An antibody Fv against a bacterial monooxygenase

The target was an antibiotic biosynthesis monooxygenase from a Rhodospirillaceae bacterium, possibly a single domain of the full protein.

Target sequence: MYVAINRFKIILGRENDFEKIWHGRDIHLDKVPGFIEFHLLKSKNNAKHALYTSQSTWISEDDFSNWTKSDSFRQAHKGADRHSDIYLGHPKFEGFEVIM

Starting Fv: VH: EVQLQQSGPELVQPGASVKISCKTSGYEKTVNFRHWVKQSHGKSLEWIGGIVLSVGVASYKQSFKDKATLTVDKSSSTAYMELNSLTSEDSAVYYCATLSSEYWGQGTLVTVSA VL: DILLTQSPAILSVSPGERVSFSCRASQSVYFLLHWFQQRINGSPRLLIEYAQFPVSGIPSRFSGSGSGTDFTLTINSVESEDIADYYCQQTFEDPLTFGSGTKLEIK

The predicted pose of the binder on its target:
Amino acid sequence: MYVAINRFKIILGRENDFEKIWHGRDIHLDKVPGFIEFHLLKSKNNAKHALYTSQSTWISEDDFSNWTKSDSFRQAHKGADRHSDIYLGHPKFEGFEVIM
Amino acid sequence: EVQLQQSGPELVQPGASVKISCKTSGYEKTVNFRHWVKQSHGKSLEWIGGIVLSVGVASYKQSFKDKATLTVDKSSSTAYMELNSLTSEDSAVYYCATLSSEYWGQGTLVTVSA
Amino acid sequence: DILLTQSPAILSVSPGERVSFSCRASQSVYFLLHWFQQRINGSPRLLIEYAQFPVSGIPSRFSGSGSGTDFTLTINSVESEDIADYYCQQTFEDPLTFGSGTKLEIK
Repeated sequence: MYVAINRFKIILGRENDFEKIWHGRDIHLDKVPGFIEFHLLKSKNNAKHALYTSQSTWISEDDFSNWTKSDSFRQAHKGADRHSDIYLGHPKFEGFEVIM
Repeated sequence: EVQLQQSGPELVQPGASVKISCKTSGYEKTVNFRHWVKQSHGKSLEWIGGIVLSVGVASYKQSFKDKATLTVDKSSSTAYMELNSLTSEDSAVYYCATLSSEYWGQGTLVTVSA
Repeated sequence: DILLTQSPAILSVSPGERVSFSCRASQSVYFLLHWFQQRINGSPRLLIEYAQFPVSGIPSRFSGSGSGTDFTLTINSVESEDIADYYCQQTFEDPLTFGSGTKLEIK
């Protein structure tokens, strides 16, 4: 079992705009082979930014990797410059094997 | 279409400072980040840092923290990079680019010579 | 810092040949690997983002593959306009880093 996370640093005051992007996303991830569940997590703001984490859980790392090669993934990431007005840089990705 | 226009070439003495500009035109307001990249002659590309235009928040590669200062002028959509205490090792072409790196400036040649 | 090792340093091929560029990361960068073309006296040009996705306007002869630590850029039929240096870049962690580059020459 594999967990993929992205951490997003968001310009303070733009939290609603970021959340609208995620609420407006295609929720048909449940039809992607190997997808188990998704959560968008909100951290306590600090003086410089708002912090969000997307967390997706997959049967295997290969299932996640196959999703990253799909057209749905491509469409979600082609607009990086179009959404740059709310981000403080690239999101930070990390992947985890579930061991317990 | 986004276009990044950089300031012209600089010939400077050792120990001096130089300030390079990167002006954005033809962009939508969503193009809010600028990377800065160094390329010494015949060498690969080296990331210097980046800056968020709307709030002026900058980040730097550690080796450039004492060499480079990134700033913005929000009214003109212009990012700046100042390089201080120049030496011959600072002679390079310097580029600015958007967050995705889909758009690049034309580059600014900095030559440090006696 | 994540080291990106490109090999070979120089590729010399005939027009119409298939060519592949290798990029190896010192640790996994997952899918966060991108490819750039730089012609002589030109700015870098983004070719492939997220390992395998050509950006708009890139000729169909360019493709990318790989994940984790090993990545490949392929030109399936080289044309004379493809003479350039090619770089990989990771955006997995700061500082962002580029590979050493591979120079493509046409015989």

The site ran from a helical stretch bearing Phe64, Thr68, Lys69 and Phe73, past Asp81 to Asp85, through the loop from Tyr87 to Pro91, and onto strand residues Asn6, Lys92 and Phe93. Antibody residues carry a heavy-chain or light-chain label, and unlabelled residues are the target's. Numbering is sequential along each chain. All structures and binding effects here came from computation, not experiment. Each mutant was built on the best design so far, the incumbent, and compared with it.

The first mutant was light-chain F31Y + Q52V. Light-chain Phe31, in CDR-L1, lay among Phe64, Thr68, Phe73 and Phe93, while light-chain Gln52, in CDR-L2, rested on Lys69 and hydrogen-bonded to its backbone. Predicted affinity increased, and both swaps were kept. The tyrosine preserved the ring's contacts and added a hydrogen bond to Asn6, while the valine stayed against Lys69 without bonding. A hydroxyl finding a partner in a largely aromatic pocket could explain the gain, although neither swap was tested alone.

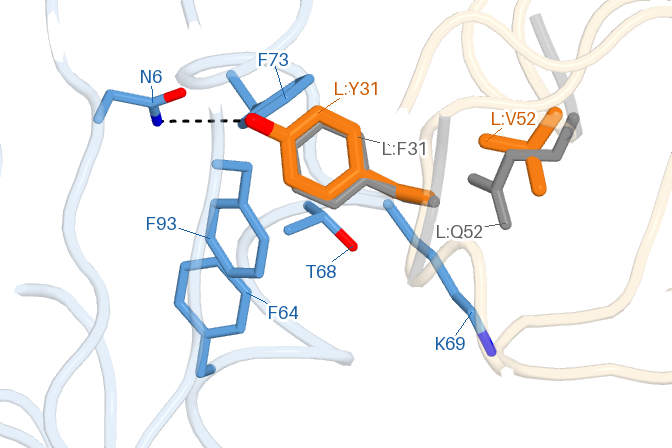
Light-chain F31Y + Q52V beside Asn6, Phe64, Thr68, Lys69, Phe73 and Phe93, with old side chains gray, new ones orange and target residues blue. In every panel, a dashed line is a polar contact in that particular model; the text counts only contacts that most of the models share.

Light-chain Y30H + F53H replaced a tyrosine touching Phe93 and Gly95 and a phenylalanine spread over Thr68, Lys69, Ser70, Phe73 and Arg74. This mutant came out ahead in the prediction and became the incumbent. Light-chain His30 retained Phe93, and light-chain His53 lay against Lys69 and Phe73 while hydrogen-bonding to the Thr68 backbone. A compact ring that can also bond may suit this partly polar surface.

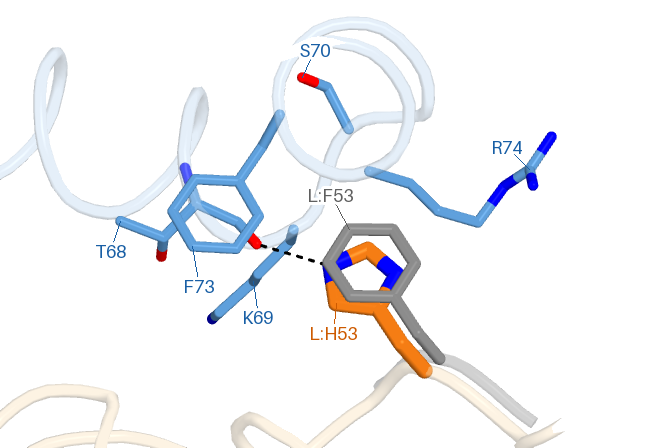
Light-chain F53H with Thr68, Lys69, Ser70, Phe73 and Arg74.

In CDR-H1, heavy-chain K29Y + T30S changed a lysine resting on Asp85 and a threonine that by now only grazed Ser84 and Asp85. Predicted affinity held level, so the incumbent stayed. The tyrosine leaned on Arg82 instead, and the serine remained marginal, apparently an even trade.

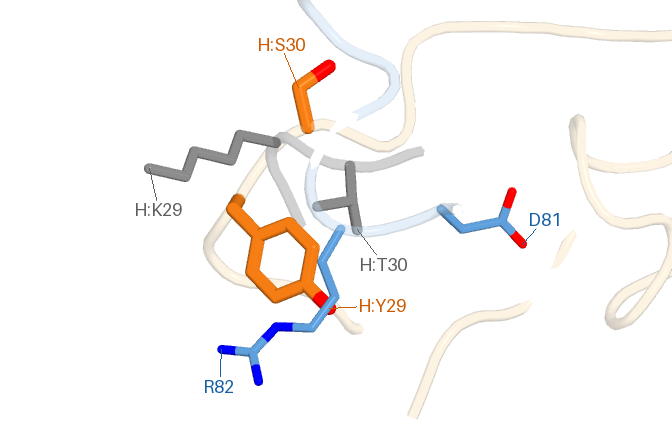
Heavy-chain K29Y + T30S near Asp81 and Arg82, with the old binder superimposed on the new pose.

Next came light-chain Y31I + D94S + L96R. The tyrosine occupied the aromatic pocket by Asn6; in CDR-L3, the aspartate formed a salt bridge with Lys92 and the leucine touched His90. The combination was expected to reduce affinity greatly and was dropped. The Fv could not be placed reliably, leaving no new contacts to interpret. Losing the pocket ring, or putting a positive charge near His90 and Lys92, might have been responsible.

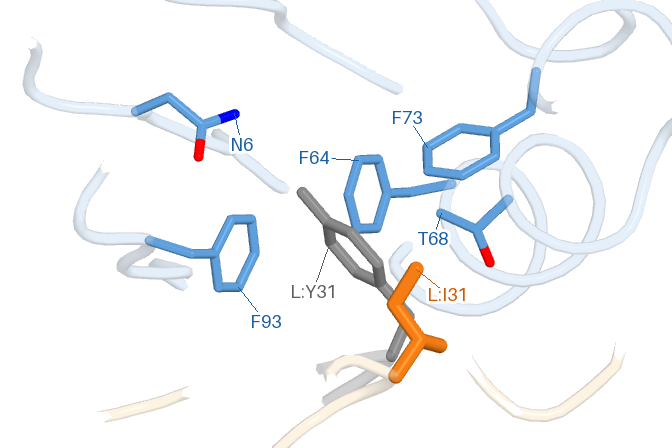
Light-chain Y31I with Asn6, Phe64, Thr68, Phe73 and Phe93.

Heavy-chain K29N + T30Y and light-chain H53Q altered the two CDR-H1 residues by Asp85 and the histidine over Thr68, Lys69 and Phe73. The mutant fell behind in the prediction. The asparagine scarcely reached Asp85, though the tyrosine met Arg82 and made a backbone hydrogen bond to Ser84. The glutamine bonded to the Thr68 and Ser70 backbones and touched Phe73 and Arg74, but left Lys69. Added hydrogen bonds perhaps could not repay the loss of a ring there.

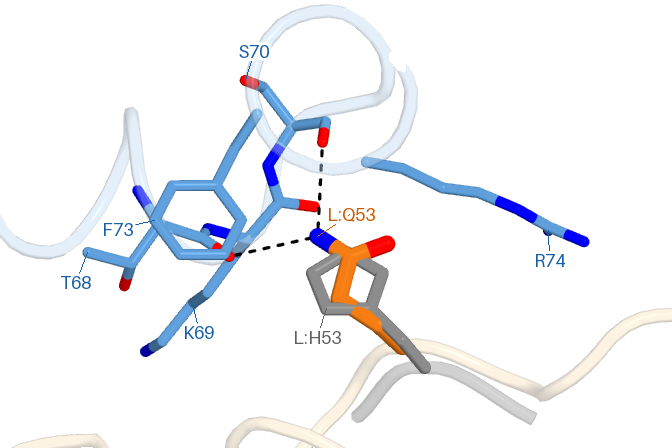
Light-chain H53Q with Thr68, Lys69, Ser70, Phe73 and Arg74.

Heavy-chain V31S and light-chain V52D exchanged two valines, the former without a steady target contact and the latter against Lys69. Predicted affinity decreased sharply, and no dependable binding geometry emerged. Aspartate beside lysine looks attractive, but a carboxylate is costly to desolvate and may fit poorly against the lysine's hydrocarbon stem. The heavy-chain valine might also have been supporting its own loop.

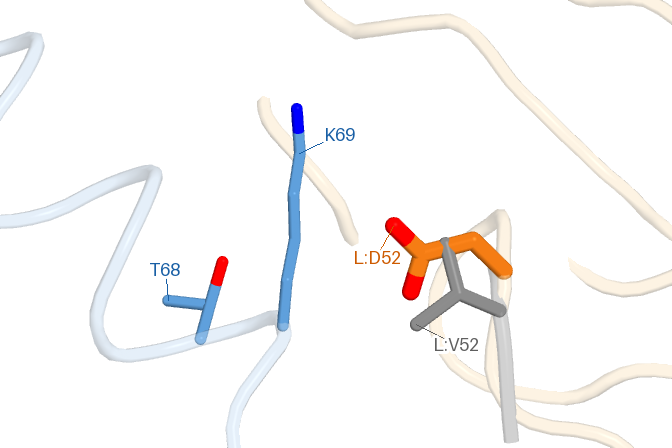
Light-chain V52D with Thr68 and Lys69.

Heavy-chain V31G changed that same noncontacting valine, together with light-chain H30I at the histidine on Phe93. The pair was expected to reduce affinity and was set aside. The isoleucine still touched Phe93, and the glycine brushed Asp81 and Ser84. The contacts did not explain the decline, although glycine could have loosened CDR-H1.

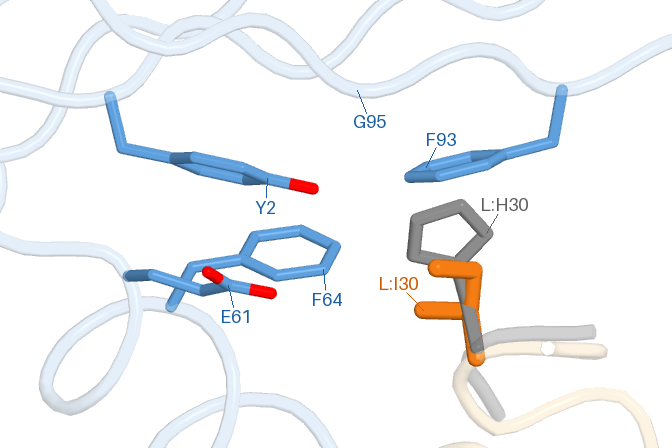
Light-chain H30I with Tyr2, Glu61, Phe64, Phe93 and Gly95.

Heavy-chain T30S + S100D involved the threonine at the edge of Ser84 and Asp85 and a CDR-H3 serine with no consistent target contact. The prediction was essentially a tie, and neither swap was retained. The aspartate formed a salt bridge with Arg82, while the new serine only skimmed Ser84. Competition from water, or the neighbouring Asp81, may have cancelled the ion pair's benefit.

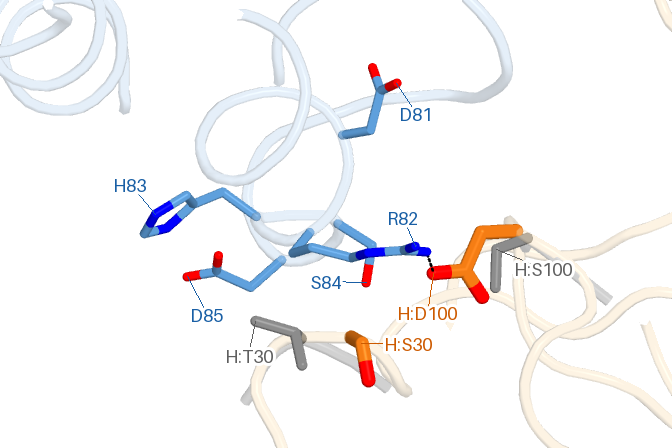
Heavy-chain T30S + S100D with Asp81, Arg82, His83, Ser84 and Asp85.

Another mutant combined heavy-chain T30P with light-chain Y31K + F92N, replacing that marginal threonine, the pocket tyrosine and a phenylalanine against Phe93. It came out far behind in the prediction. The proline made no lasting contact, and the asparagine stayed on Phe93 and bonded to its backbone. The lysine kept only Thr68 and brought its charge close to Lys69. Vacating the aromatic pocket and adding repulsion seemed the likeliest causes.

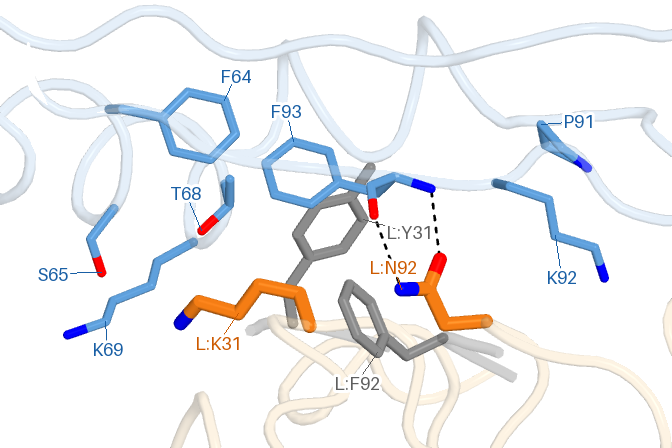
Light-chain Y31K + F92N with Phe64, Ser65, Thr68, Lys69, Pro91, Lys92 and Phe93.

Heavy-chain S100R + E102Y and light-chain H30R changed two CDR-H3 residues lacking stable contacts, plus the histidine on Phe93. Predicted affinity decreased, and the incumbent stood. Yet heavy-chain Arg100 bonded to the His77 and Gly79 backbones and engaged Asp81, heavy-chain Tyr102 met Ala80, and light-chain Arg30 paired with Glu61 while keeping Phe93. These contacts gave no clear reason for the loss; immobilizing and desolvating arginines may have cost more than it returned.

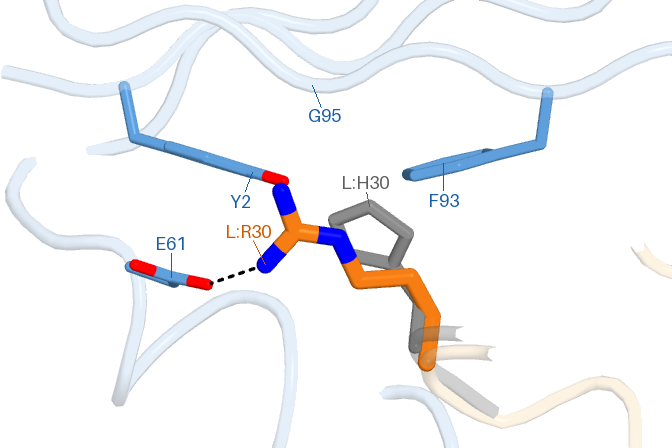
Light-chain H30R with Tyr2, Glu61, Phe93 and Gly95.

Heavy-chain Y103F and light-chain D94N replaced a tyrosine with no regular target contact and the aspartate paired with Lys92. Expected affinity hardly moved, so the incumbent remained. The phenylalanine just reached Asp81, the salt bridge disappeared, and heavy-chain Thr30 gained hydrogen bonds to the backbone of Arg82, Ser84 and Asp85. Either that bridge was worth little or the new bonds compensated.

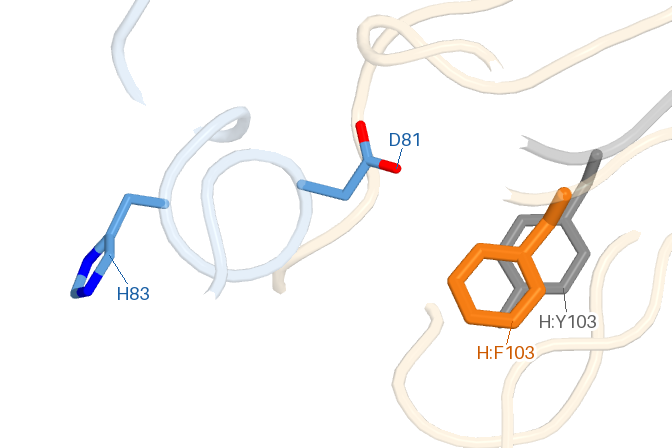
Heavy-chain Y103F with Asp81 and His83.

Heavy-chain K29P + T30S + L99Y altered the lysine on Asp85, its lightly engaged neighbour, and a CDR-H3 leucine against Gly89 and His90. The mutant was expected to enhance affinity, and all three swaps were carried forward. The proline nestled against Arg82, His83 and Asp85, and the serine made a backbone hydrogen bond to Ser84. The tyrosine extended the leucine's footprint to Ser84 and Tyr87 and bonded to the Gly89 backbone. Meanwhile, Lys92 traded light-chain Asp94 for light-chain Glu93 and gained a backbone bond with light-chain Phe92. Since T30S had appeared in two neutral mutants, the likelier contributors were the broader ring and a proline-stiffened CDR-H1.

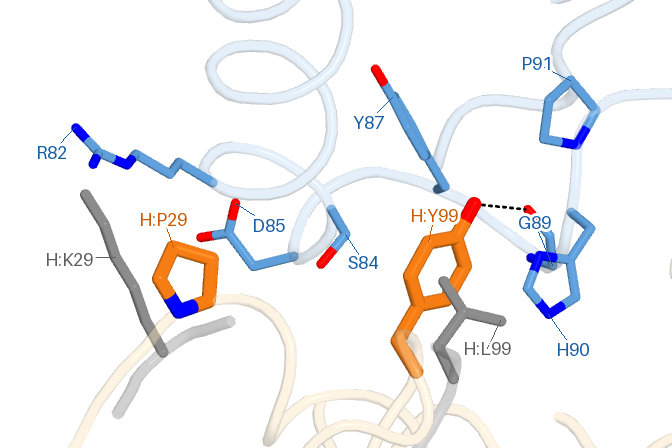
Heavy-chain K29P + L99Y with Arg82, Ser84, Asp85, Tyr87, Gly89, His90 and Pro91.

In heavy-chain Y27N + V55F, the original tyrosine had only fleeting contact with Asp85, as did the CDR-H2 valine with Ile11 and Leu88. Predicted affinity dropped steeply, and the pair was discarded. Neither replacement held a target contact, heavy-chain Tyr99 lost Tyr87, and light-chain Phe92 lost its bond to Lys92. The effect may have been indirect, perhaps because the tyrosine had braced CDR-H1.

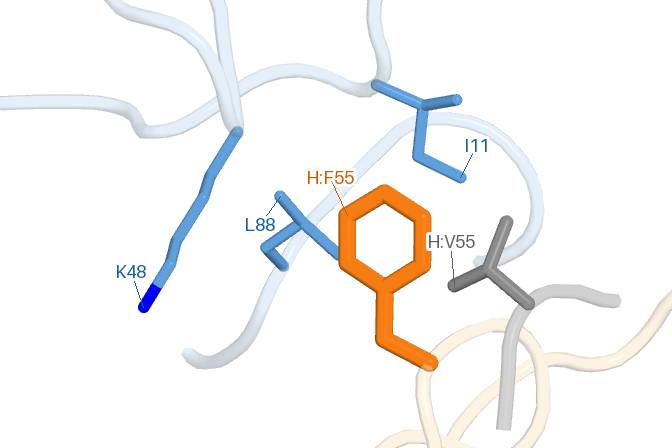
Heavy-chain V55F with Ile11, Lys48 and Leu88.

Heavy-chain F33Y + V55Y + Y99Q changed a phenylalanine on Gly89, the same peripheral valine, and the tyrosine spanning Ser84 to His90. The prediction put this mutant behind. Heavy-chain Tyr33 shifted to His90, and heavy-chain Tyr55 reached Lys48 and Leu88. The glutamine kept His90 and the Gly89 hydrogen bond but gave up Ser84 and Tyr87, and the light-chain bonds to Lys92 vanished. The hydrogen bond alone apparently could not stand in for the ring.

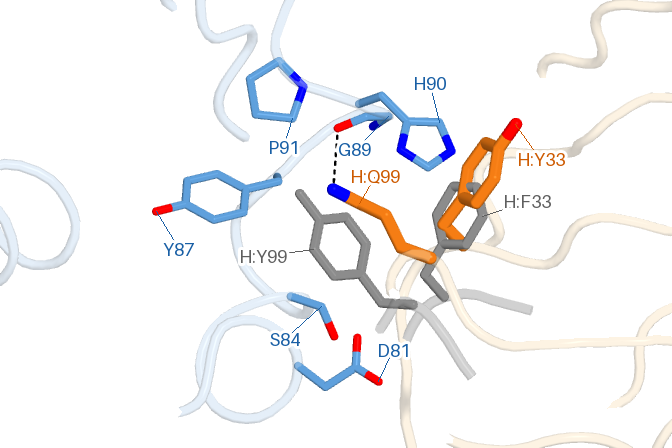
Heavy-chain F33Y + Y99Q with Asp81, Ser84, Tyr87, Gly89, His90 and Pro91.

Heavy-chain P29K + Y99L and light-chain V52Q restored starting residues in place of the proline by Arg82, His83 and Asp85, the CDR-H3 tyrosine, and the valine on Lys69. A large reduction in affinity was predicted. The lysine hardly met Asp85, the leucine covered only Gly89 and His90, and Lys92 returned to light-chain Asp94. The glutamine regained its Lys69 backbone bond. This supported the restored positions' importance as a group, without separating them.

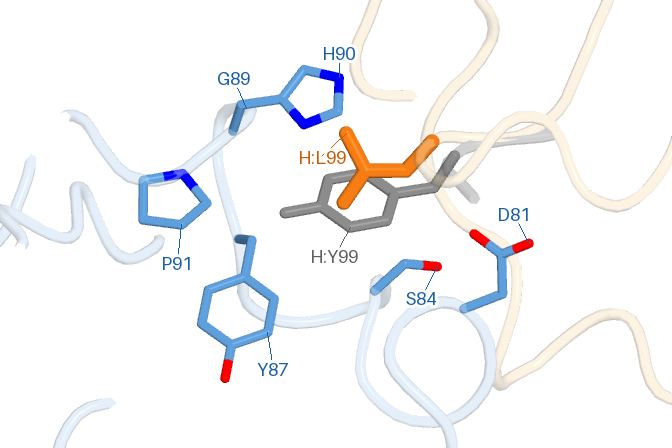
Heavy-chain Y99L with Asp81, Ser84, Tyr87, Gly89, His90 and Pro91.

The best design therefore carried heavy-chain K29P + T30S + L99Y and light-chain Y30H + F31Y + Q52V + F53H. It came out far ahead of the start in the prediction, with a confidently modelled interface.

Final Fv: VH: EVQLQQSGPELVQPGASVKISCKTSGYEPSVNFRHWVKQSHGKSLEWIGGIVLSVGVASYKQSFKDKATLTVDKSSSTAYMELNSLTSEDSAVYYCATYSSEYWGQGTLVTVSA VL: DILLTQSPAILSVSPGERVSFSCRASQSVHYLLHWFQQRINGSPRLLIEYAVHPVSGIPSRFSGSGSGTDFTLTINSVESEDIADYYCQQTFEDPLTFGSGTKLEIK

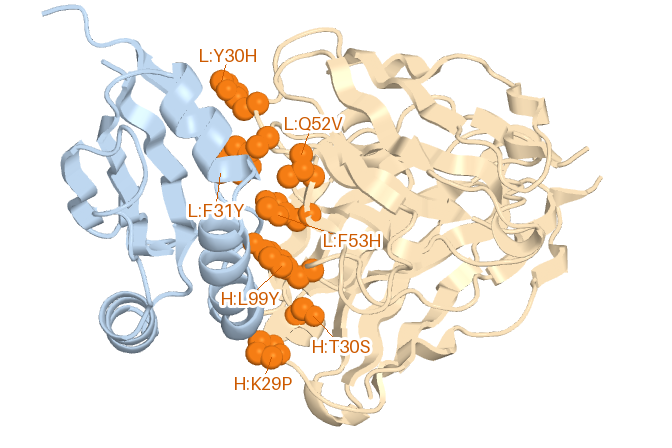
The final complex, with the target pale blue, the binder pale orange and side chains differing from the start as orange spheres.

For this target, the predictions favored a tyrosine on each chain: light-chain Tyr31 among Phe64, Phe73 and Phe93, bonded to Asn6, and heavy-chain Tyr99 along Ser84, Tyr87, Gly89 and His90. Around these they favored compact rings at light-chain positions 30 and 53, valine at light-chain 52 against Lys69, and proline at heavy-chain 29 against Arg82, His83 and Asp85. Light-chain Tyr50 on Phe73 and His77, light-chain Phe92 on Phe93, and heavy-chain Phe33 and His35 on Gly89 and His90 completed the core.

Mutants that removed either tyrosine, put a charge beside Lys69, or disturbed heavy-chain Tyr27 or Val31 all lost predicted affinity, though always with other swaps present. Those adding salt bridges to Arg82 or Glu61 gained nothing. Overall, the predictions favored close-fitting rings that also hydrogen-bond over extra charge at the rim.